# Editing a minibinder against a Paenibacillus DUF1436 family protein

The target is a DUF1436 family protein from an unclassified Paenibacillus.

Target sequence: MNFDFKDVTVYVDKSNDLFFVPHGIWTVHKVTAEVNNIVELRHPYNTEELQSVIEESFKRCYSQEVDNDFPKVTAIEKHLKIKGYKKAIKNKKVVNLHWDEEGYQVTPTTYSDKKGYVHQEGNTFFLGKELNESSLAEALLKAIRLSEN

Starting binder: MISFEEFLKAFSKYADKKVSEELKEDFEFILKELMRYNPRFLDALVEMVEEGIDKNEIKEFIRAAIINNGMSISDDDLDKLVEAVIKVLKKFQ

Here is the predicted structure of the unmutated complex.
């Protein structure tokens, strides 16, 4: 089962600690979903550390099957040891990191109780295939500032 | 296999008759978002409906896809979305 894209969901808490949730394989449904192979980066951090963690997070995509209790229990709930998705995501922003044949994209989101994290499509950063040492990190920092919880 | 554009047109016509304009717009937004980040989403639903998979299992799949994209939906609205999706897909069988 091959996918021509990768996604990483980045949760950002009020302390600016980062939780990078790679997407894995959900074989039963032939789609992808978040897996509990989270890379954590605690504030403070520099752009080199941030770039390295982003790259590791994409490397982790598809390394793991989706847990058999998903969606009853999500990856972020397991990682934080907090029962209940809404409780686990309280006061957190989300930024979506995406890769496909056209390159990397970073999309900020807006949270609402009715819809959850809605992608801010007009504010997507398109980075192309060619990256310098800090392109993803800089885009992520900008996207965090644009995101609303 | 139907295209997402064909599906969405049929969905819109069904929803026009069954739910408020606001709820229809919310459902269409959700469906578009699910397809953006998982191109197999519609194909998976088509396969489930063709195989006669139980409505509650289809509901849980759609709920999981919504959660996986960071979205949320009330259980009442999810029930309406699932019924609409199944009804529309059965027209293409």
């Amino acid at each position: 089962m091959n996918f021509d894209f990768k996604d990483v969901t980045v949760y950002v808490d009020k302390s600016n600690d980062l939780f990078f949730v790679p997407h894995g394989i959900w074989t039963v449904h032939k789609v992808t979903a978040e897996v509990n192979n989270i890379v954590e980066l605690r504030h403070p951090y520099n752009t080199e550390e941030l770039q390295s963690v982003i790259e590791e997070s994409f490397k982790r995509c598809y390394s793991q099957e989706v847990d058999n209790d998903f969606p009853k229990v999500t990856a972020i709930e397991k990682h934080l040891k907090i029962k209940g998705y809404k409780k686990a995501i309280k006061n957190k922003k989300v930024v979506n990191l995406h890769w496909d044949e056209e390159g990397y994209q970073v999309t900020p989101t807006t949270y609402s109780d009715k819809k959850g994290y809605v992608h801010q499509e007009g504010n997507t950063f398109f980075l192309g295939k060619e990256l310098n040492e800090s392109s993803l990190a800089e885009a992520l920092l900008k996207a965090i500032r644009l995101s609303e919880n | 296999m139907i295209s997402f554009e064909e599906f969405l047109k049929a969905f819109s016509k069904y929803a026009d008759k069954k739910v408020s304009e606001e709820l229809k717009e919310d459902f269409e937004f959700i469906l578009k978002e699910l397809m953006r980040y998982n191109p197999r989403f519609l194909d998976a639903l088509v396969e489930m409906v063709e195989e006669g998979i139980d409505k509650n299992e289809i509901k849980e799949f759609i709920r999981a896809a919504i959660i996986n994209n960071g979205m949320s939906i009330s259980d009442d609205d999810l029930d309406k979305l699932v019924e609409a999706v199944i009804k529309v897909l059965k027209k293409f069988q």

Every structure and outcome here comes from a model's prediction, and none from an experiment.

## Asp26→Tyr + Ile67→Phe

Applied to the starting binder, Asp26→Tyr + Ile67→Phe is predicted to disfavor binding. Binder Asp26, in helix 2, forms a salt bridge with target Lys114, while Ile67, in helix 4, grazes target Pro71, Thr74 and Tyr85. The variant cannot be placed reliably. Lost charge pairing or added bulk could be responsible, and the starting design remains the current lead.

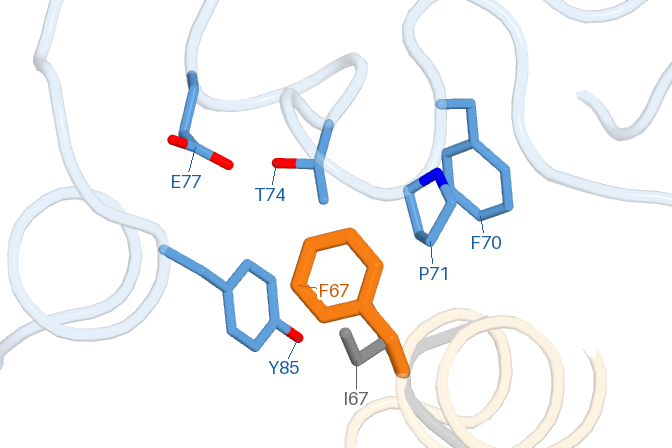
Ile67→Phe is overlaid on the earlier pose near target Pro71, Thr74 and Tyr85, with the old side chain gray, the new one orange and target residues blue. Each close-up shows one of several predicted models, with close polar atoms joined by dashes; the description keeps to bonds found in a majority of the models.

## Ala44→Gln

The binder is altered by Ala44→Gln, and its predicted grip loosens. Ala44, in helix 3, only brushes target His29. A longer polar side chain may not fit here, though the variant has no dependable pose to confirm this.

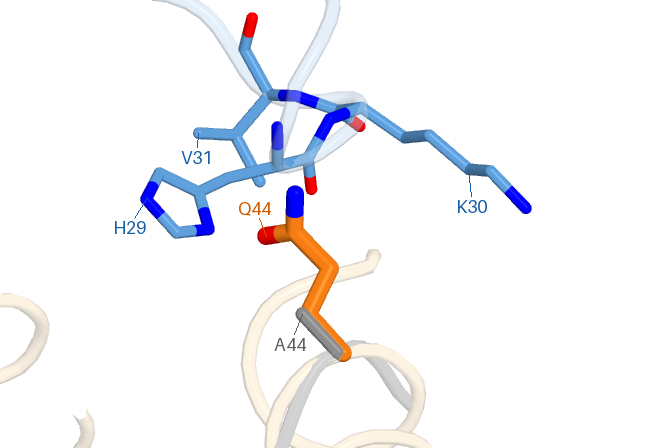
Ala44→Gln is overlaid on the earlier pose beside target His29, Lys30 and Val31.

## Phe29→Thr + Asn38→Asp + Asn68→Gly

After Phe29→Thr + Asn38→Asp + Asn68→Gly, predicted binding improves. Binder Thr29 rests against target Val118, as the phenylalanine did. In the loop after helix 2, Asp38 keeps the contacts with target Val31 and Thr32, adding a hydrogen bond to the Thr32 backbone and packing against Phe5. Gly68 gives up the asparagine's packing on target Ala33 and Phe70 and its bond to the Glu34 backbone.

Binder Glu33 also gains packing and a backbone hydrogen bond at target His119. No single edit can take the credit, and all three enter the current lead.

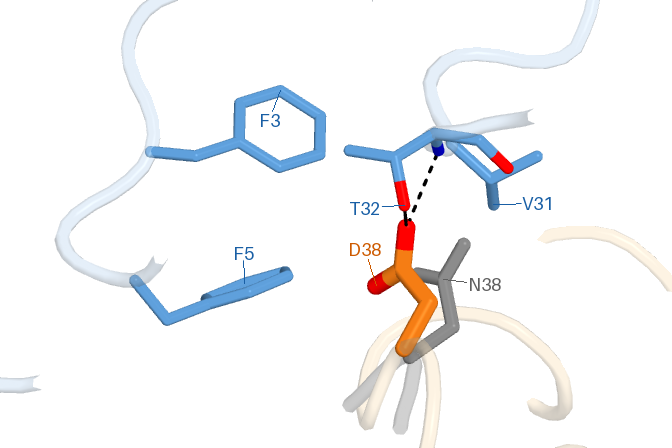
Asn38→Asp is shown with target Phe3, Phe5, Val31 and Thr32.

## Asp38→Glu + Ile67→Val

For the Asp38→Glu + Ile67→Val variant, the predicted affinity declines. Binder Glu38 still touches target Val31 but loses Phe5 and the hydrogen bonds to Thr32. Val67 contacts target Pro71 instead of Tyr85. The longer acid may fit the loop less well, but either edit could be at fault. Neither is kept.

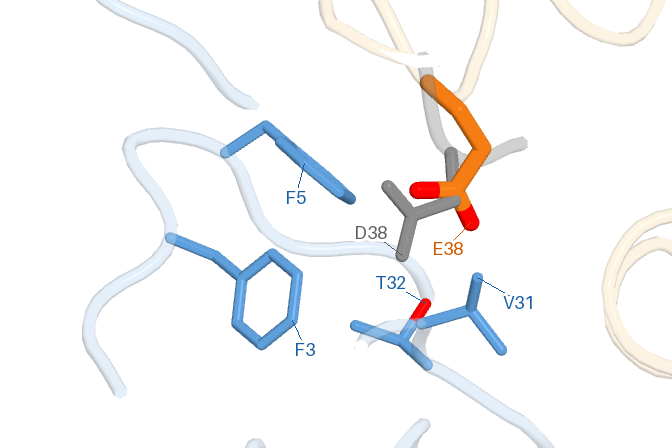
Asp38→Glu is shown with target Phe5, Val31 and Thr32.

## Glu33→Phe + Glu60→Asp

A quick pass on Glu33→Phe + Glu60→Asp predicts serious harm to binding, with no trustworthy pose. In the current lead, Glu33 of helix 2 lies against target Val118 and His119 and hydrogen-bonds to both the side chain and backbone of His119. Phenylalanine cannot supply those bonds. Shortening binder Glu60, which rests on target Phe70, may add to the cost.

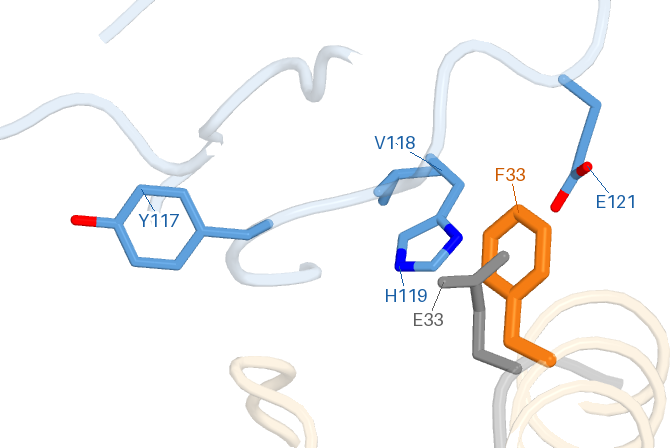
Glu33→Phe is shown with target Val118, His119 and Glu121.

## Phe61→Val + Gly68→Asn

Applied to the current lead, Phe61→Val + Gly68→Asn disfavors binding in the model. The ring of binder Phe61 spans target Trp26, His29, Val31 and Phe70, whereas valine reaches only His29. Asn68 recovers its contacts with target Ala33 and the Glu34 backbone. These apparently do not offset the thinner packing along helix 4, although the edits are not tested separately.

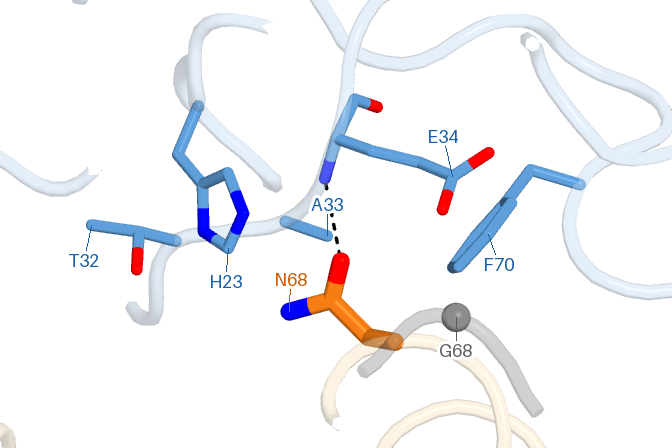
Gly68→Asn is shown with target Ala33, Glu34 and Phe70.

## Glu33→Leu

The binder is altered by Glu33→Leu alone. Its predicted grip is greatly loosened, and the model finds no convincing placement. Leucine removes a like-charge approach to target Glu121, but it also removes the hydrogen bonds to target His119. Those polar contacts seem to matter far more than the repulsion.

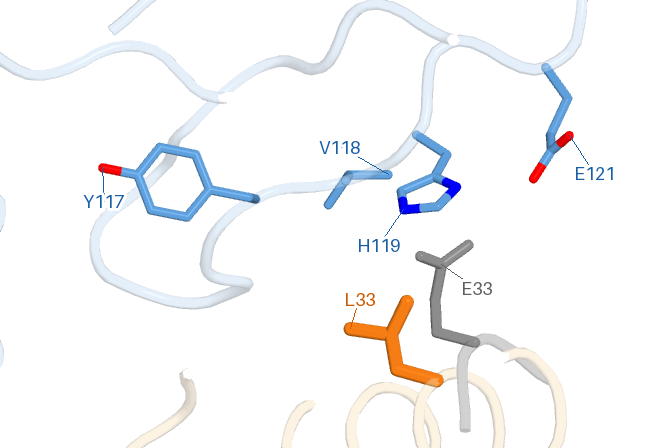
Glu33→Leu is shown with target Val118, His119 and Glu121.

## Glu33→Arg + Arg36→Gln + Ala65→Asn

After Glu33→Arg + Arg36→Gln + Ala65→Asn, computed binding deteriorates sharply and the pose becomes uncertain. Binder Arg36 normally hydrogen-bonds to target Thr107 and His119 and forms a salt bridge with Glu121, which neutral glutamine cannot do. Arg33 replaces a hydrogen-bond acceptor with a donor. Binder Ala65 has no stable target contact, so the two helix 2 edits are the likelier causes.

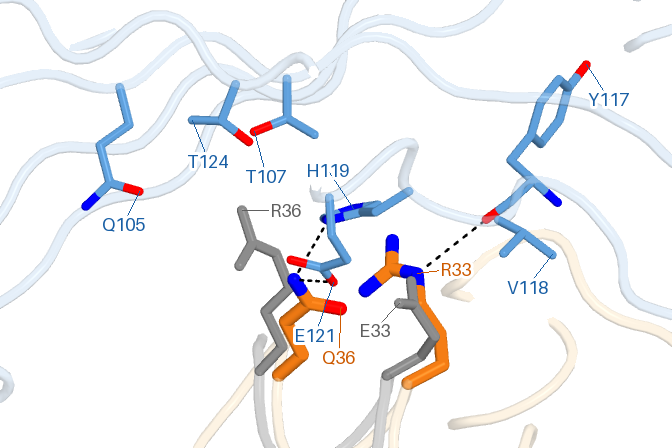
Glu33→Arg and Arg36→Gln are shown with target Thr107, His119 and Glu121.

## Asp38→Glu + Glu60→Leu + Ile67→Met

For the Asp38→Glu + Glu60→Leu + Ile67→Met variant, the modelled affinity declines. This time binder Glu38 keeps its hydrogen bonds to target Thr32, so breaking them cannot be a general explanation. Leu60 leaves target Phe70, and Met67 shifts from target Tyr85 to Pro71. Both Glu38 variants lose the Phe5 contact from position 38 and the Tyr85 contact from position 67, leaving the cause unresolved.

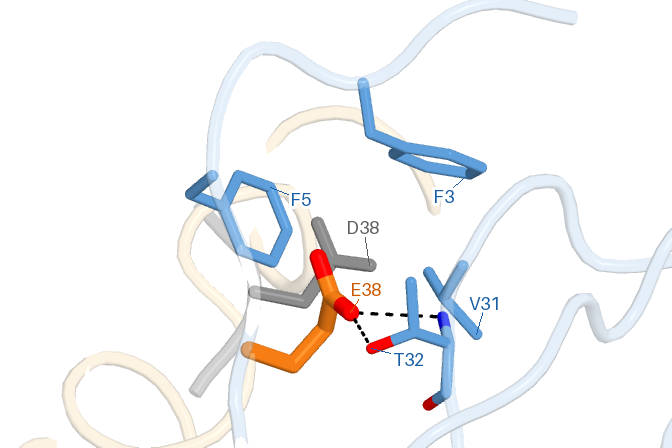
Asp38→Glu is shown beside target Phe5, Val31 and Thr32.

## Ser72→Leu

A quick pass on Ser72→Leu predicts a large gain in binding. Ser72, in the loop after helix 4, hydrogen-bonds to the backbone of target Asp113 and Gly116. Leucine gives up those bonds but nestles against target Tyr85, Lys86, Tyr111, Lys115 and Gly116, while the main-chain bond to Lys115 survives. Binder Gly68 also gains a main-chain bond to target Glu34.

Tyrosine rings and the hydrocarbon stems of lysines can shelter a nonpolar side chain, which probably explains the gain. This variant becomes the current lead.

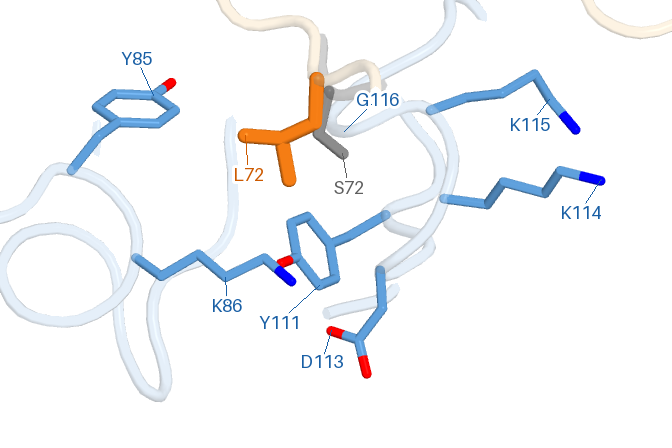
Ser72→Leu is shown with target Tyr85, Lys86, Tyr111, Lys115 and Gly116.

## Phe41→Ile

Applied to the current lead, Phe41→Ile is expected to disfavor binding. Phe41, in helix 3, has no lasting target contact, whereas isoleucine reaches target Val31. That added contact does not explain the decline. The phenylalanine may instead support the binder's own fold.

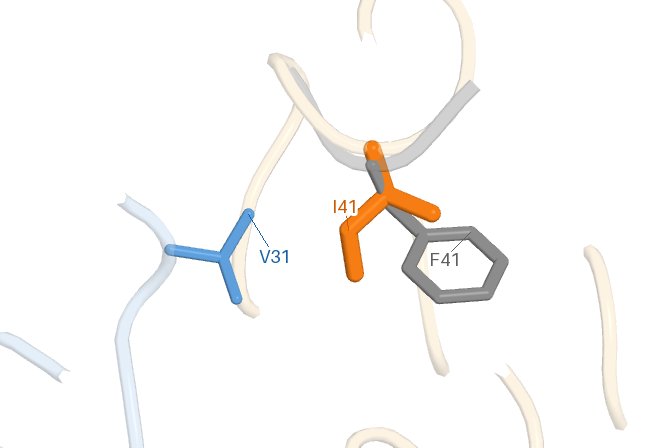
Phe41→Ile is shown with target Val31.

## Arg40→Leu + Met71→Leu

The binder is altered by Arg40→Leu + Met71→Leu, and its computed grip tightens. Binder Arg40 only skims target Asn2, Asp4 and Phe5, and Leu40 makes no persistent contact. Loop residue Leu71, like the methionine, lightly touches target Lys115, Gly116 and Tyr117, and now Val118 too.

Elsewhere, binder Ala64 gains packing against target His29 and Val31, while Phe61 loses it with His29. The edited side chains explain little directly, so the benefit may come from how the binder settles. Both edits join the current lead.

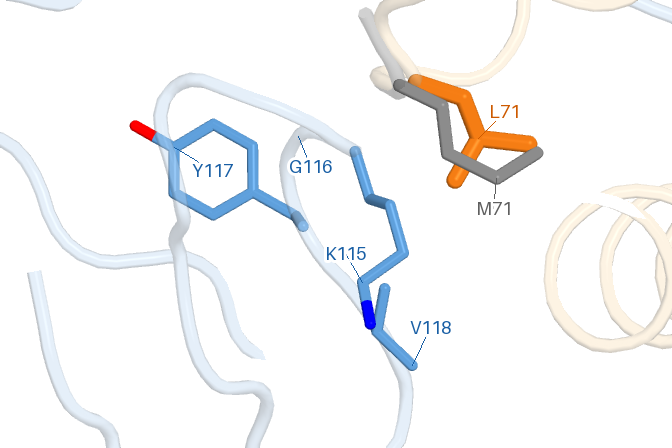
Met71→Leu is shown with target Lys115, Gly116, Tyr117 and Val118.

## Arg36→Leu + Ala64→Gly

After Arg36→Leu + Ala64→Gly, predicted binding deteriorates severely, and no reliable complex emerges. Leucine cannot keep binder Arg36's salt bridge to target Glu121. Glycine removes the methyl group that Ala64 sets against target Trp26, His29 and Val31, and may also destabilize helix 4. Either loss could contribute.

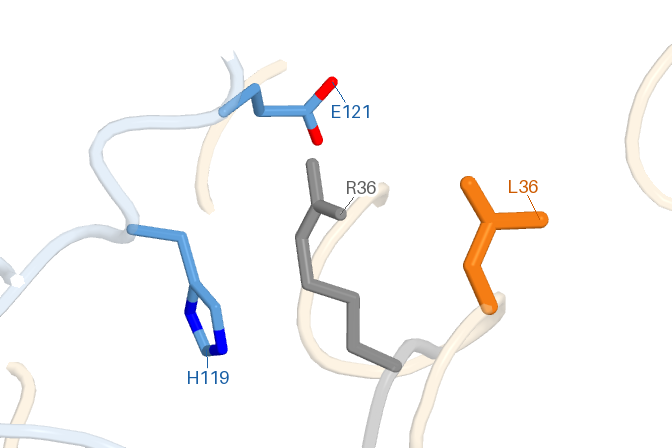
Arg36→Leu is overlaid on the earlier pose beside target His119 and Glu121.

## Glu33→Ile + Leu72→Glu

For the Glu33→Ile + Leu72→Glu variant, the expected affinity falls steeply and the pose is left undetermined. Binder Ile33 has no side-chain group to hydrogen-bond with target His119. Glu72 puts a charge where leucine lay against target Tyr85 and Tyr111, close to acidic Asp113. Both look like chemical mismatches, though their shares cannot be separated.

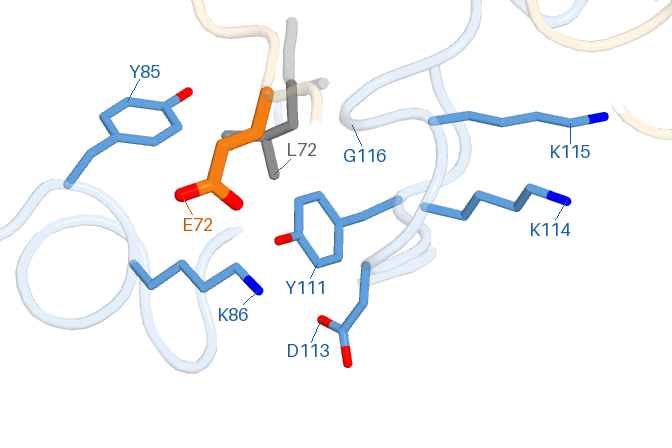
Leu72→Glu is shown with target Tyr85, Tyr111, Asp113 and Lys115.

## Ala64→Gln + Gly68→Ala

A quick pass on Ala64→Gln + Gly68→Ala predicts much weaker binding. Binder Gln64 keeps target Trp26 but trades His29 and Val31 for Pro71. Ala68 touches target Ala33 and Phe70, yet the main-chain bond to Glu34 is gone. Larger side chains on this face of helix 4 may prevent it from seating closely.

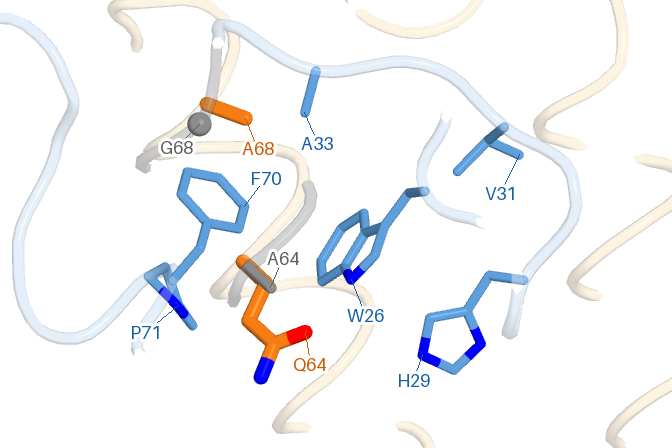
Ala64→Gln and Gly68→Ala are shown with target Trp26, His29, Val31, Ala33, Phe70 and Pro71.

## Glu33→Lys

Applied to the current lead, Glu33→Lys strongly disfavors binding in the prediction. Lysine still touches and hydrogen-bonds to target His119, but loses the bond to its backbone and the packing against Val118. Binder Thr29 and Arg36 also lose packing along this target strand. A backbone NH needs an acceptor, so the likely problem is that lysine can only donate.

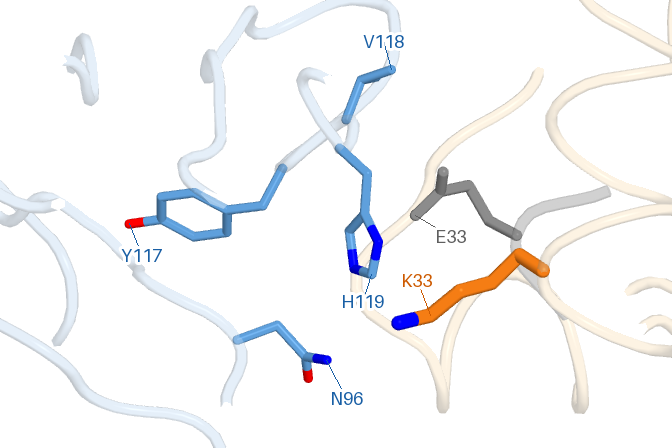
Glu33→Lys is shown with target Asn96, Val118 and His119.

## Pro39→Ile

The binder is altered by Pro39→Ile, and its modelled grip is much looser. Pro39 lies against target Phe5, but isoleucine holds no regular contact. Binder Tyr37 moves from target His23 and His119 toward Phe5 and His98, and binder Asp38 loses its packing on target Thr32. Proline's rigid ring probably shapes the loop that positions these neighbors.

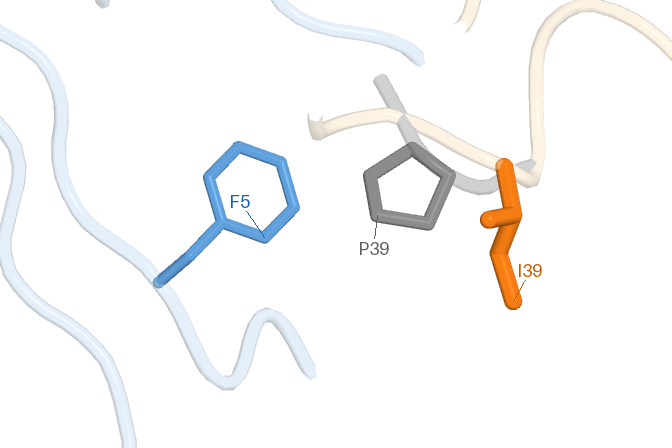
Pro39→Ile is shown with target Phe5.

## Glu33→Asn + Tyr37→Arg + Ala64→Gly

After Glu33→Asn + Tyr37→Arg + Ala64→Gly, predicted binding deteriorates. Binder Asn33 keeps the packing on target Val118 and His119 and the bond to the His119 backbone, but not the bond to its side chain. Arg37 hydrogen-bonds to target Tyr117 and His119 while giving up Asp7 and His23. Gly64 is left with only glancing contacts, and binder Asn69 loses its bonds to target His23 and Thr32.

The drop is milder than with the other replacements of Glu33, perhaps because asparagine can still accept the backbone hydrogen bond. The current lead stands.

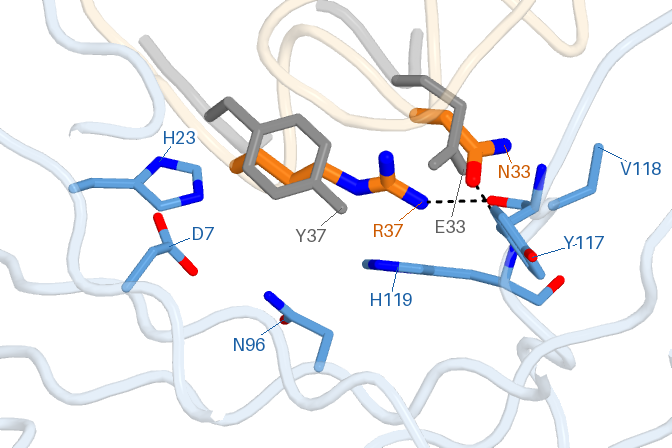
Tyr37→Arg and Glu33→Asn are shown with target Asp7, His23, Tyr117, Val118 and His119.

## The final design

The best design carries Phe29→Thr + Asn38→Asp + Arg40→Leu + Asn68→Gly + Met71→Leu + Ser72→Leu. It is predicted to bind far better than the start, and its interface is modelled with confidence.

Final binder: MISFEEFLKAFSKYADKKVSEELKEDFETILKELMRYDPLFLDALVEMVEEGIDKNEIKEFIRAAIIGNGLLISDDDLDKLVEAVIKVLKKFQ

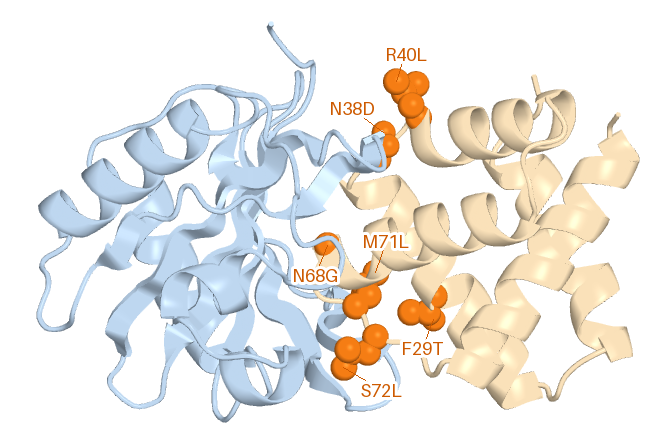
The whole final complex shows the target in pale blue, the binder in pale orange and the side chains that differ from the start as orange spheres.

## What this target wants

The clearest preferences come from single edits. The predictions favor nonpolar leucine at binder position 72 against target Tyr85 and Tyr111, glutamate at 33 to hydrogen-bond with target His119, and proline at 39 against target Phe5. They also favor Phe41 and a small Ala44.

Combined edits give less certain support for binder Arg36 pairing with target Glu121, Tyr37 against target His23 and His119, and Asp38 beside target Thr32. On helix 4, they favor aromatic Phe61, compact Ala64 against target Trp26, His29 and Val31, and Gly68 close to the target's Glu34 backbone. Binder Glu22 and Asp26 supply negative charge for target Lys114, while Gly70 and Leu72 bond main chain to main chain with target Tyr117 and Lys115.

The predictions argue most firmly against hydrophobic or basic residues at binder position 33 and against giving up Pro39. More tentatively, they discourage neutralizing Arg36, placing an acid at 72 or adding bulk at 64 and 68.